Interviewer: What surface of the target, an SRPBCC family protein, does this minibinder cover?

The target sequence is MKYTCEITIDLPRDRMVAILDNPENMKHWQRGLESYKQISGQPRQEGAQMELAYQMGKRHLVMVETLIKYNPPHELHTTYDTKGVHNIQKNYFKEVDANTSKWISESEFQFSSFGMKLMGWLMPGAFRKQSQKYLEDFKRFAETGESVAGQ

The starting binder is KSIIDRNIEGMKKRLDDLEVVAEKSGYKKELSAILKGLKILYKAFVKYVYKAARSGILSRKEAEKLSEDFLEFLDDAAIMFILYALGDSNDDN

In silico complex, binder last:
Amino acid sequence: MKYTCEITIDLPRDRMVAILDNPENMKHWQRGLESYKQISGQPRQEGAQMELAYQMGKRHLVMVETLIKYNPPHELHTTYDTKGVHNIQKNYFKEVDANTSKWISESEFQFSSFGMKLMGWLMPGAFRKQSQKYLEDFKRFAETGESVAGQ
Amino acid sequence: KSIIDRNIEGMKKRLDDLEVVAEKSGYKKELSAILKGLKILYKAFVKYVYKAARSGILSRKEAEKLSEDFLEFLDDAAIMFILYALGDSNDDN
């Protein structure tokens, strides 16, 4: 399952990418993020891995992020792994003008089970809609400082 | 209790857990609609699995395997529900 999202952010590209590339900011635009920790390699090193822990009510989800391509301010590519799910996230950043940037997010989900494939097929566009909400939450945080971390 | 009966009990517990996830998410309507479909499949499984085994449509081992596959499917659905729910602005906090 493959899709593209984009968003325009009223910041210079270098500043937008610096905000995105700081893991301390993730909780401000990624709802449910509880913690993160480096588990392999060094930060910003290609092949480095980070564990992300999410809480949804009483449910807990752990994903492993792998840094695939580190080339700011032009592109940042990662993968995310949890049981039965592999996500490839390719991020491209374009200057629109001196004070405006575009984040182009290409996402591919690979499901290892028939059941997950069937669930994805029954809900077309659900992941794209969620990805667009992440981009919108990031835009709001990056432009105004407004955080989803309303605990 | 048979393997099939234990797996039917496990299916019910998983459906109850999915209902909690759906109610706590900002995708409550969407996830509840999927959950309703899963409950229909569960009820059909409970109603027909032993009938299919007795008629010879399924062997006993095939019926056990199908019940195990349904449990695995519900575990996969739980992961998918959590992934959908993580984007929720109305998350219970």
């Amino acid at each position: 399952m493959k899709y593209t999202c984009e968003i325009t952010i009223d910041l210079p590209r270098d500043r937008m990418v610096a905000i995105l590339d700081n893991p301390e900011n993730m909780k401000h635009w990624q709802r449910g993020l509880e913690s993160y920790k480096q588990i392999s390699g060094q930060p910003r090193q290609e092949g480095a891995q980070m564990e992300l822990a999410y809480q949804m009510g009483k449910r807990h989800l752990v994903m492993v992020e792998t840094l695939i391509k580190y080339n700011p301010p032009h592109e940042l590519h990662t993968t995310y792994d949890t049981k039965g799910v592999h996500n490839i996230q390719k991020n491209y950043f374009k200057e629109v003008d001196a004070n405006t940037s575009k984040w182009i997010s290409e996402s591919e989900f690979q499901f290892s089970s028939f059941g997950m494939k069937l669930m994805g097929w029954l809900m077309p566009g659900a992941f794209r809609k969620q990805s667009q909400k992440y981009l919108e939450d990031f835009k709001r945080f990056a432009e105004t400082g407004e955080s989803v971390a309303g605990q | 209790k048979s393997i099939i009966d234990r797996n039917i009990e496990g299916m019910k517990k998983r459906l109850d857990d999915l209902e909690v996830v759906a109610e706590k998410s900002g995708y409550k309507k969407e996830l509840s609609a999927i959950l309703k479909g899963l409950k229909i499949l569960y009820k059909a499984f409970v109603k027909y699995v032993y009938k299919a085994a007795r008629s010879g449509i399924l062997s006993r081992k095939e019926a056990e395997k199908l019940s195990e596959d349904f449990l695995e499917f519900l575990d996969d659905a739980a992961i998918m529900f959590i992934l959908y729910a993580l984007g929720d602005s109305n998350d219970d906090n």

Designer: It covers a largely hydrophobic patch formed by target helix residues M116, M119 and F127 and strand residues M56, L61 and V85, along with the charged R59 and K83. The binder's third helix makes most of the contacts. All structures and binding effects here are computed, not measured.

Interviewer: With the start as our baseline, where does R14V land?

Designer: Far above it in predicted binding, so it becomes the baseline. In helix 1, R14 has no steady target contact, and valine only grazes target R59, while binder D88 gains contact with target K133. Removing a positive charge near R59 may ease repulsion, but the contacts hardly explain so large a gain.

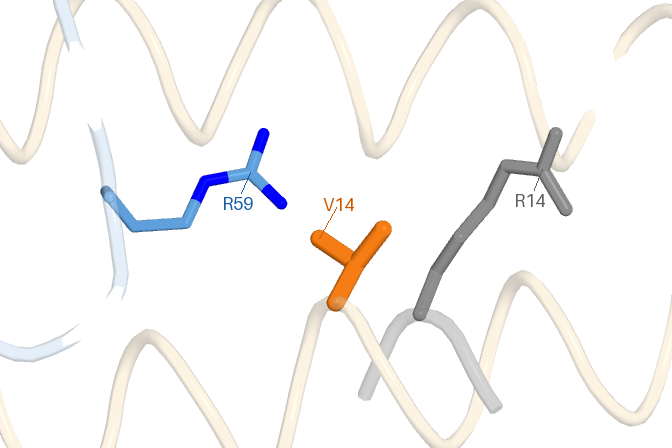
R14V beside target R59, with the old side chain gray, the new one orange and target residues blue. Only one of the repeated predictions is pictured each time, with dashes for its possible hydrogen bonds; the text follows the consensus of the predictions, so the two can differ.

Interviewer: Is L83M favourable or unfavourable?

Designer: Neither; it is predicted to be neutral, so leucine stays. This helix 3 side chain keeps target V85 and F127 and trades L61 for F109, apparently an even hydrophobic exchange.

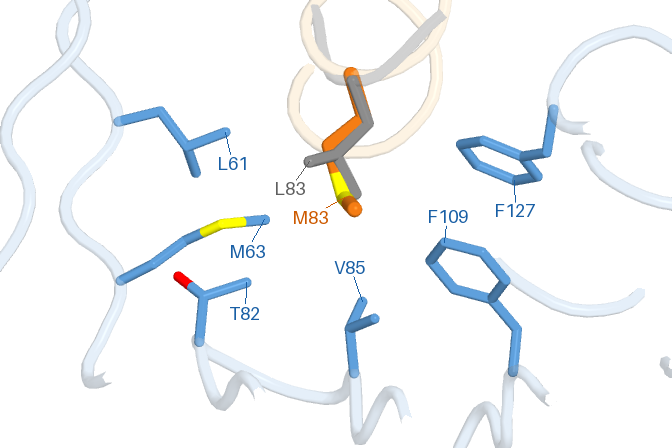
L83M among target L61, V85, F109 and F127.

Interviewer: How does Y84W+D88S alter recognition of the target?

Designer: Modelled recognition improves, and both substitutions join the baseline. In helix 3, tryptophan keeps tyrosine's contacts with target M123 and A126 and adds M119 and F127. Loop residue 88 touches target K133 either way. The larger ring plausibly covers more hydrophobic surface, though neither substitution is tested alone.

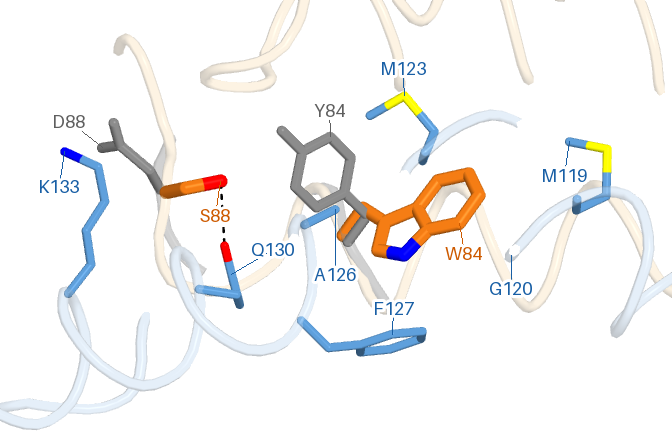
Y84W+D88S with target M119, M123, A126, F127 and K133.

Interviewer: Does A78Y favour or disfavour binding?

Designer: It is predicted to disfavour binding. Alanine in helix 3 just brushes target R59. Tyrosine rests against it, but binder I82 loses that arginine and binder I79 loses target L61. The ring may crowd its neighbours.

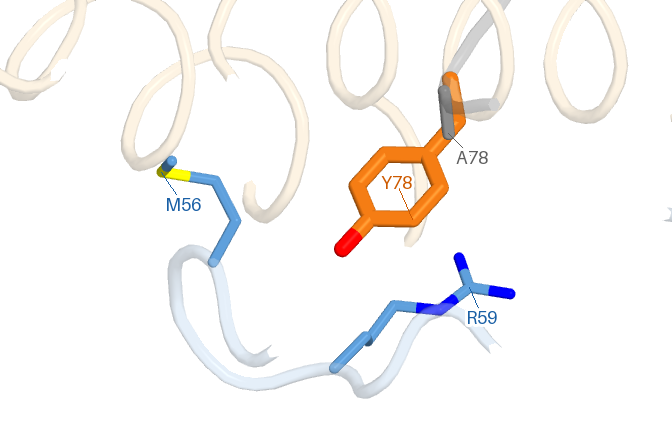
A78Y near target M56 and R59.

Interviewer: What's the likely effect of A77I?

Designer: A predicted gain, and it is carried forward. Alanine in helix 3 touches target M119, while isoleucine also reaches G115. Binder F73 picks up target F114, although binder F81 loses M119. Glycine has no side chain, so it may leave room that a larger hydrophobic group can fill.

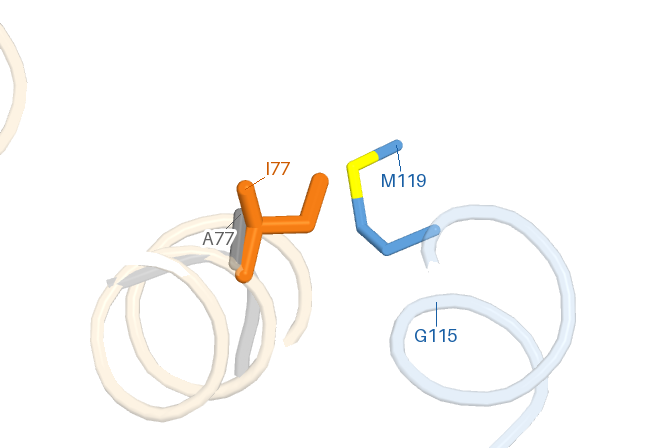
A77I beside target G115 and M119.

Interviewer: Gain, loss or no change from F73Y+I82V?

Designer: A computed loss. Both sit in helix 3. Tyrosine keeps target G115 but loses F114, while valine retains target R59 and L61. Either the added hydroxyl or the shorter side chain could be responsible.

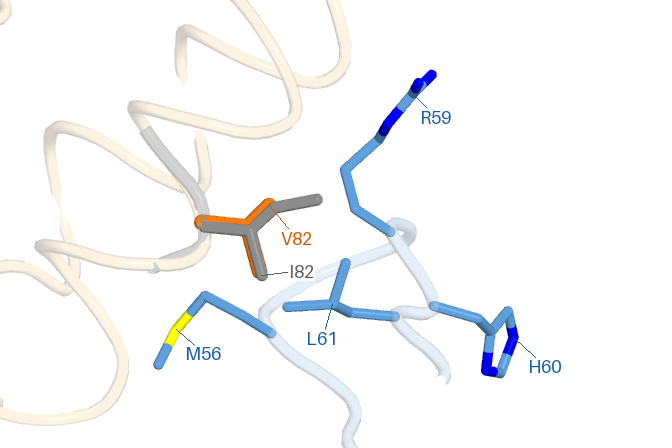
I82V with target M56, R59 and L61.

Interviewer: Where does I79Q+L83P land relative to the baseline?

Designer: Far below it in the predictions. I79 lies against target L61, K83 and M116, whereas glutamine only skims T82 and K83. Proline swaps leucine's contacts with target L61, V85 and F127 for M56, and the binder shifts position. Lost hydrophobic packing and proline's tendency to disrupt helices may both contribute.

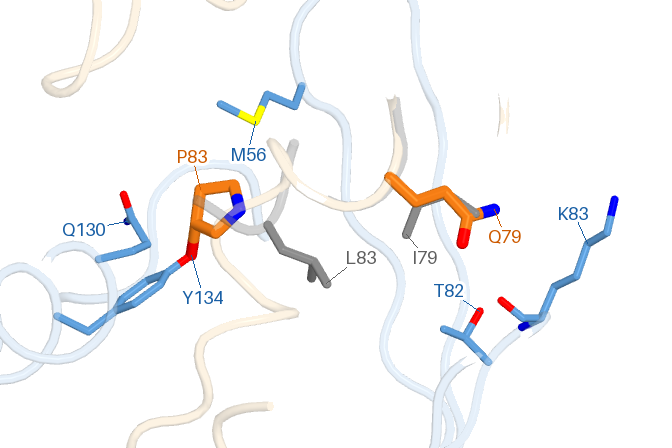
I79Q+L83P near target M56, T82 and K83, with the old binder laid onto the new pose.

Interviewer: Is E30H+E72P favourable or unfavourable?

Designer: Unfavourable, as modelled. Residue 30 in helix 2 touches target M123 either way, but proline removes E72's salt bridge to target K83. It may also strain helix 3, though histidine's part cannot be separated out.

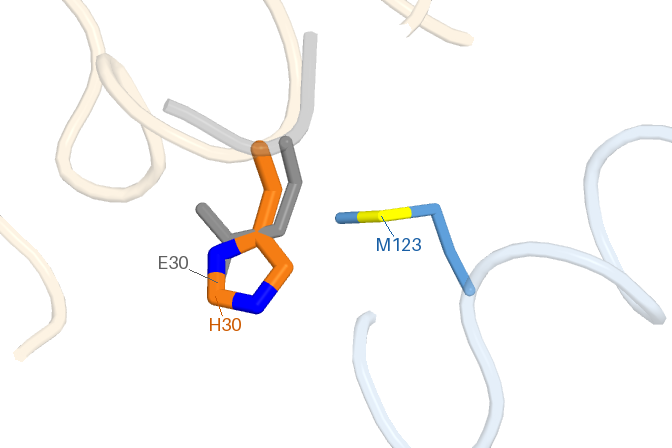
E30H beside target M123.

Interviewer: How does I77V alter recognition?

Designer: Predicted recognition is essentially unchanged, and isoleucine stays. Valine keeps target M119 and gives up G115, suggesting that a smaller branched side chain suffices and that the glycine contact is dispensable.

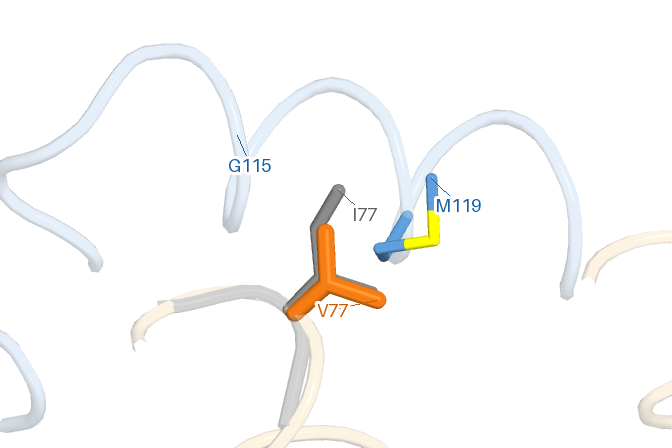
I77V beside target G115 and M119.

Interviewer: Does L86F favour or disfavour binding?

Designer: It is expected to disfavour it. In the loop after helix 3, leucine meets target G32, Y54 and M56. Phenylalanine exchanges G32 for target L61, which binder I79 loses. The bulkier ring may fit this space poorly.

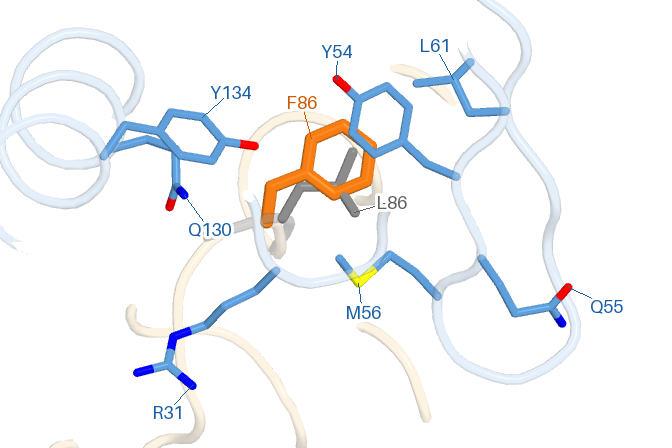
L86F among target Y54, M56 and L61.

Interviewer: What's the likely effect of Y27W+I79D?

Designer: A large predicted loss. At loop position 27, tryptophan keeps target M123 and A126 and adds K129, but loses tyrosine's hydrogen bond to the A126 backbone. Aspartate keeps target L61 and forms a salt bridge with R59, yet gives up K83 and M116. The missing hydrogen bond, a charge in hydrophobic surroundings, or both may outweigh that bridge.

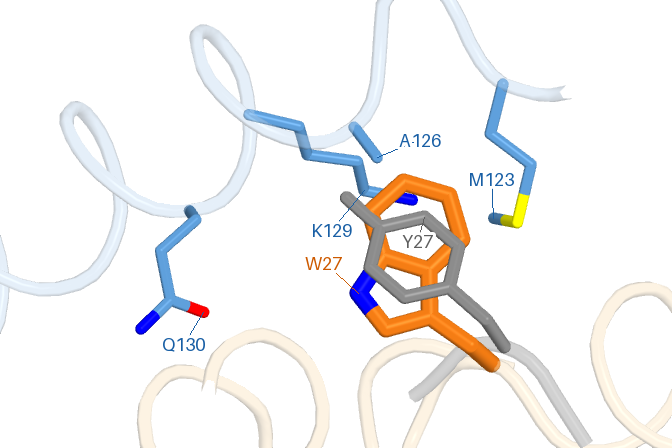
Y27W with target M123, A126 and K129.

Interviewer: Gain, loss or no change from L86I?

Designer: No real change is predicted, so leucine remains. Isoleucine holds target Y54 and M56 without G32, and binder I79 again loses target L61. Since phenylalanine shares those losses, its size or shape seems the likelier problem.

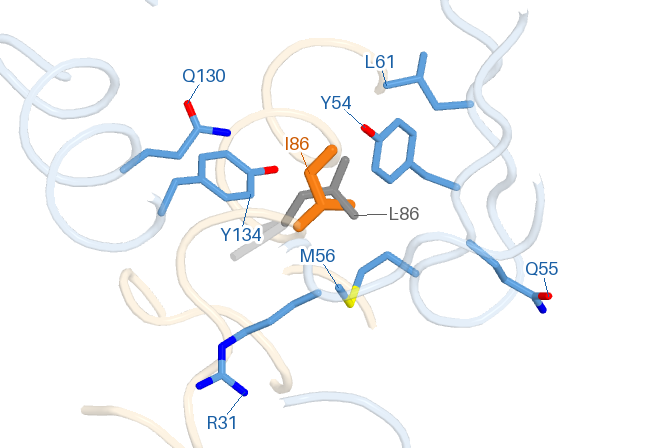
L86I among target Y54, M56 and L61.

Interviewer: Where does the L83Y+G87Q candidate land?

Designer: Far below the baseline in computed binding. Tyrosine keeps leucine's partners and adds target M63 and T82, plus a backbone hydrogen bond to Q130. Loop residue G87 only grazes target R31, Q130, K133 and Y134, while glutamine presses against the last three and hydrogen bonds to the Y134 backbone. These added contacts don't explain the loss; crowding or reduced loop flexibility might.

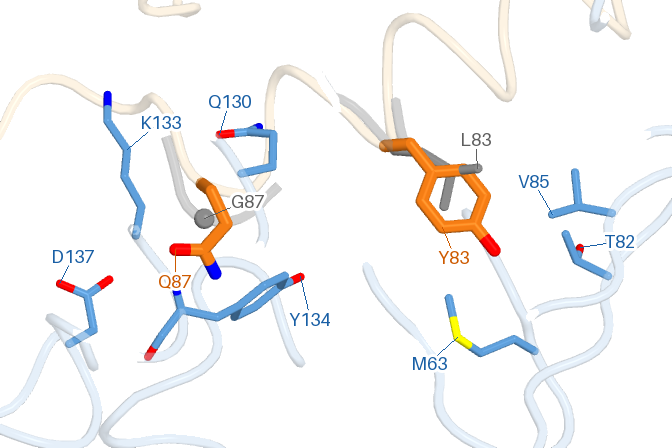
L83Y+G87Q with target M63, T82, V85, Q130, K133 and Y134.

Interviewer: Is I77R favourable or unfavourable?

Designer: Strongly unfavourable in the predictions. The binder cannot be placed reliably, so its new contacts are unknown. A long, charged side chain presumably suits target G115 and M119 much less than isoleucine does.

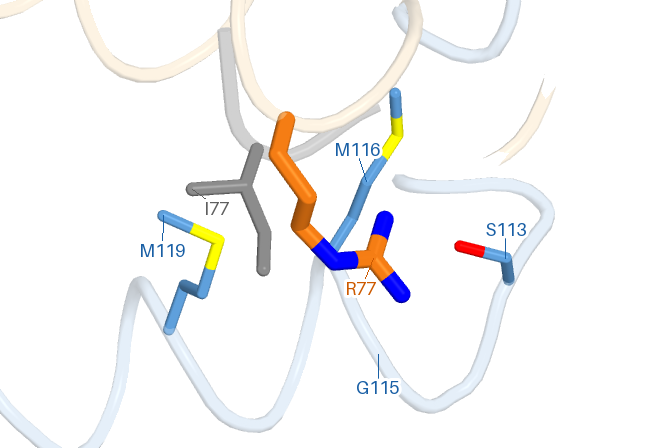
I77R with target S113, G115, M116 and M119.

Interviewer: How does D92R alter recognition?

Designer: Modelled recognition is about the same, and the baseline stands. Neither residue makes steady target contact from the binder's tail, which probably explains why reversing the charge matters little.

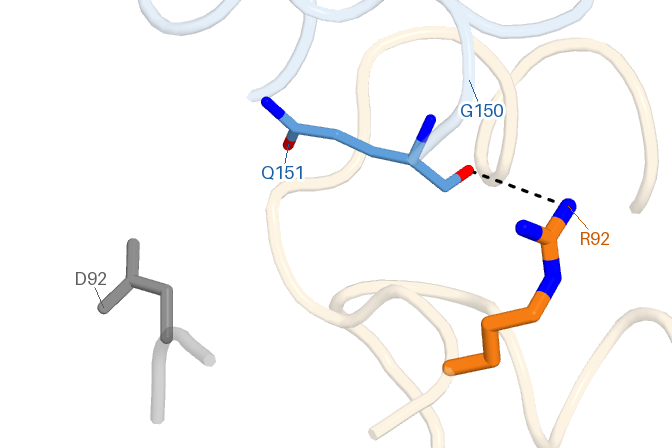
D92R with target G150 and Q151, with the old binder laid onto the new pose.

Interviewer: Does W84D favour or disfavour binding?

Designer: It disfavours predicted binding. Tryptophan spans target M119, M123, A126 and F127, whereas aspartate scarcely reaches A126 and Q130. Binder Y27 also loses its hydrogen bond to the target. A small, charged group seems a poor cover for this hydrophobic patch.

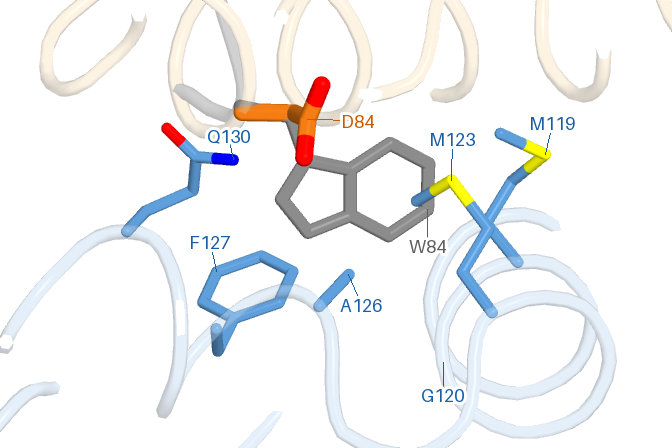
W84D with target M119, M123, A126, F127 and Q130.

Interviewer: What's the likely effect of I77M+G87S?

Designer: A large loss in expected binding. Methionine keeps target G115 and M119, though binder F73 loses target F114. Serine rests on target Q130, which glycine only brushes. Both candidates that replace G87 fare far worse, hinting that the loop needs glycine, but each carries another substitution.

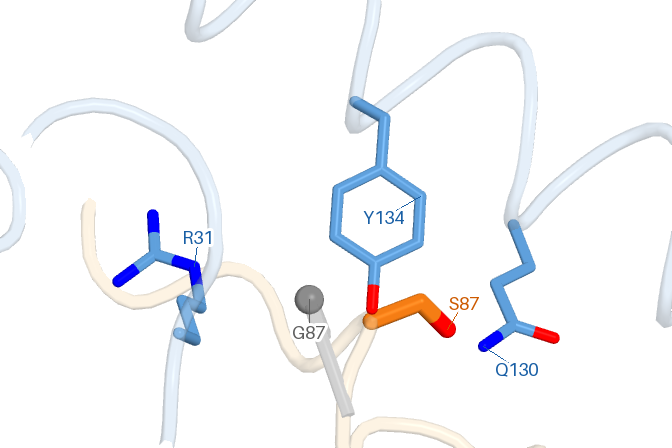
G87S near target R31, Q130 and Y134.

Interviewer: Which design is best overall?

Designer: The one carrying R14V+A77I+Y84W+D88S. It is predicted to bind far better than the start, with a confidently modelled interface.

Its sequence is KSIIDRNIEGMKKVLDDLEVVAEKSGYKKELSAILKGLKILYKAFVKYVYKAARSGILSRKEAEKLSEDFLEFLDDIAIMFILWALGSSNDDN

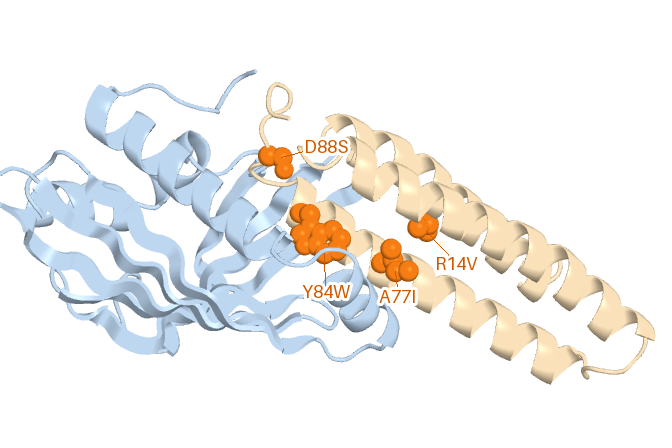
The whole final complex, with the target pale blue, the binder pale orange and side chains that differ from the start as orange spheres.

Interviewer: So what does this target want from a binder?

Designer: The predictions favour a hydrophobic face on helix 3: isoleucine or valine at 77 against target M119, leucine or methionine at 83 against target V85 and F127, and a large aromatic at 84. Binder F73, I79, M80 and I82 complete that face, with leucine or isoleucine at loop position 86 meeting target Y54 and M56. They also strongly favour valine over arginine at 14.

Around this core, binder D17 and D75 pair with target R59, binder E72 and D76 pair with target K83, and binder Y27 hydrogen bonds to the target backbone, though their separate contributions are untested.

The predictions argue against arginine at 77, aspartate at 84 and bulky rings at 78 or 86. With less certainty, because those substitutions come in pairs, they also disfavour polar residues at 79, proline in helix 3 and replacing G87.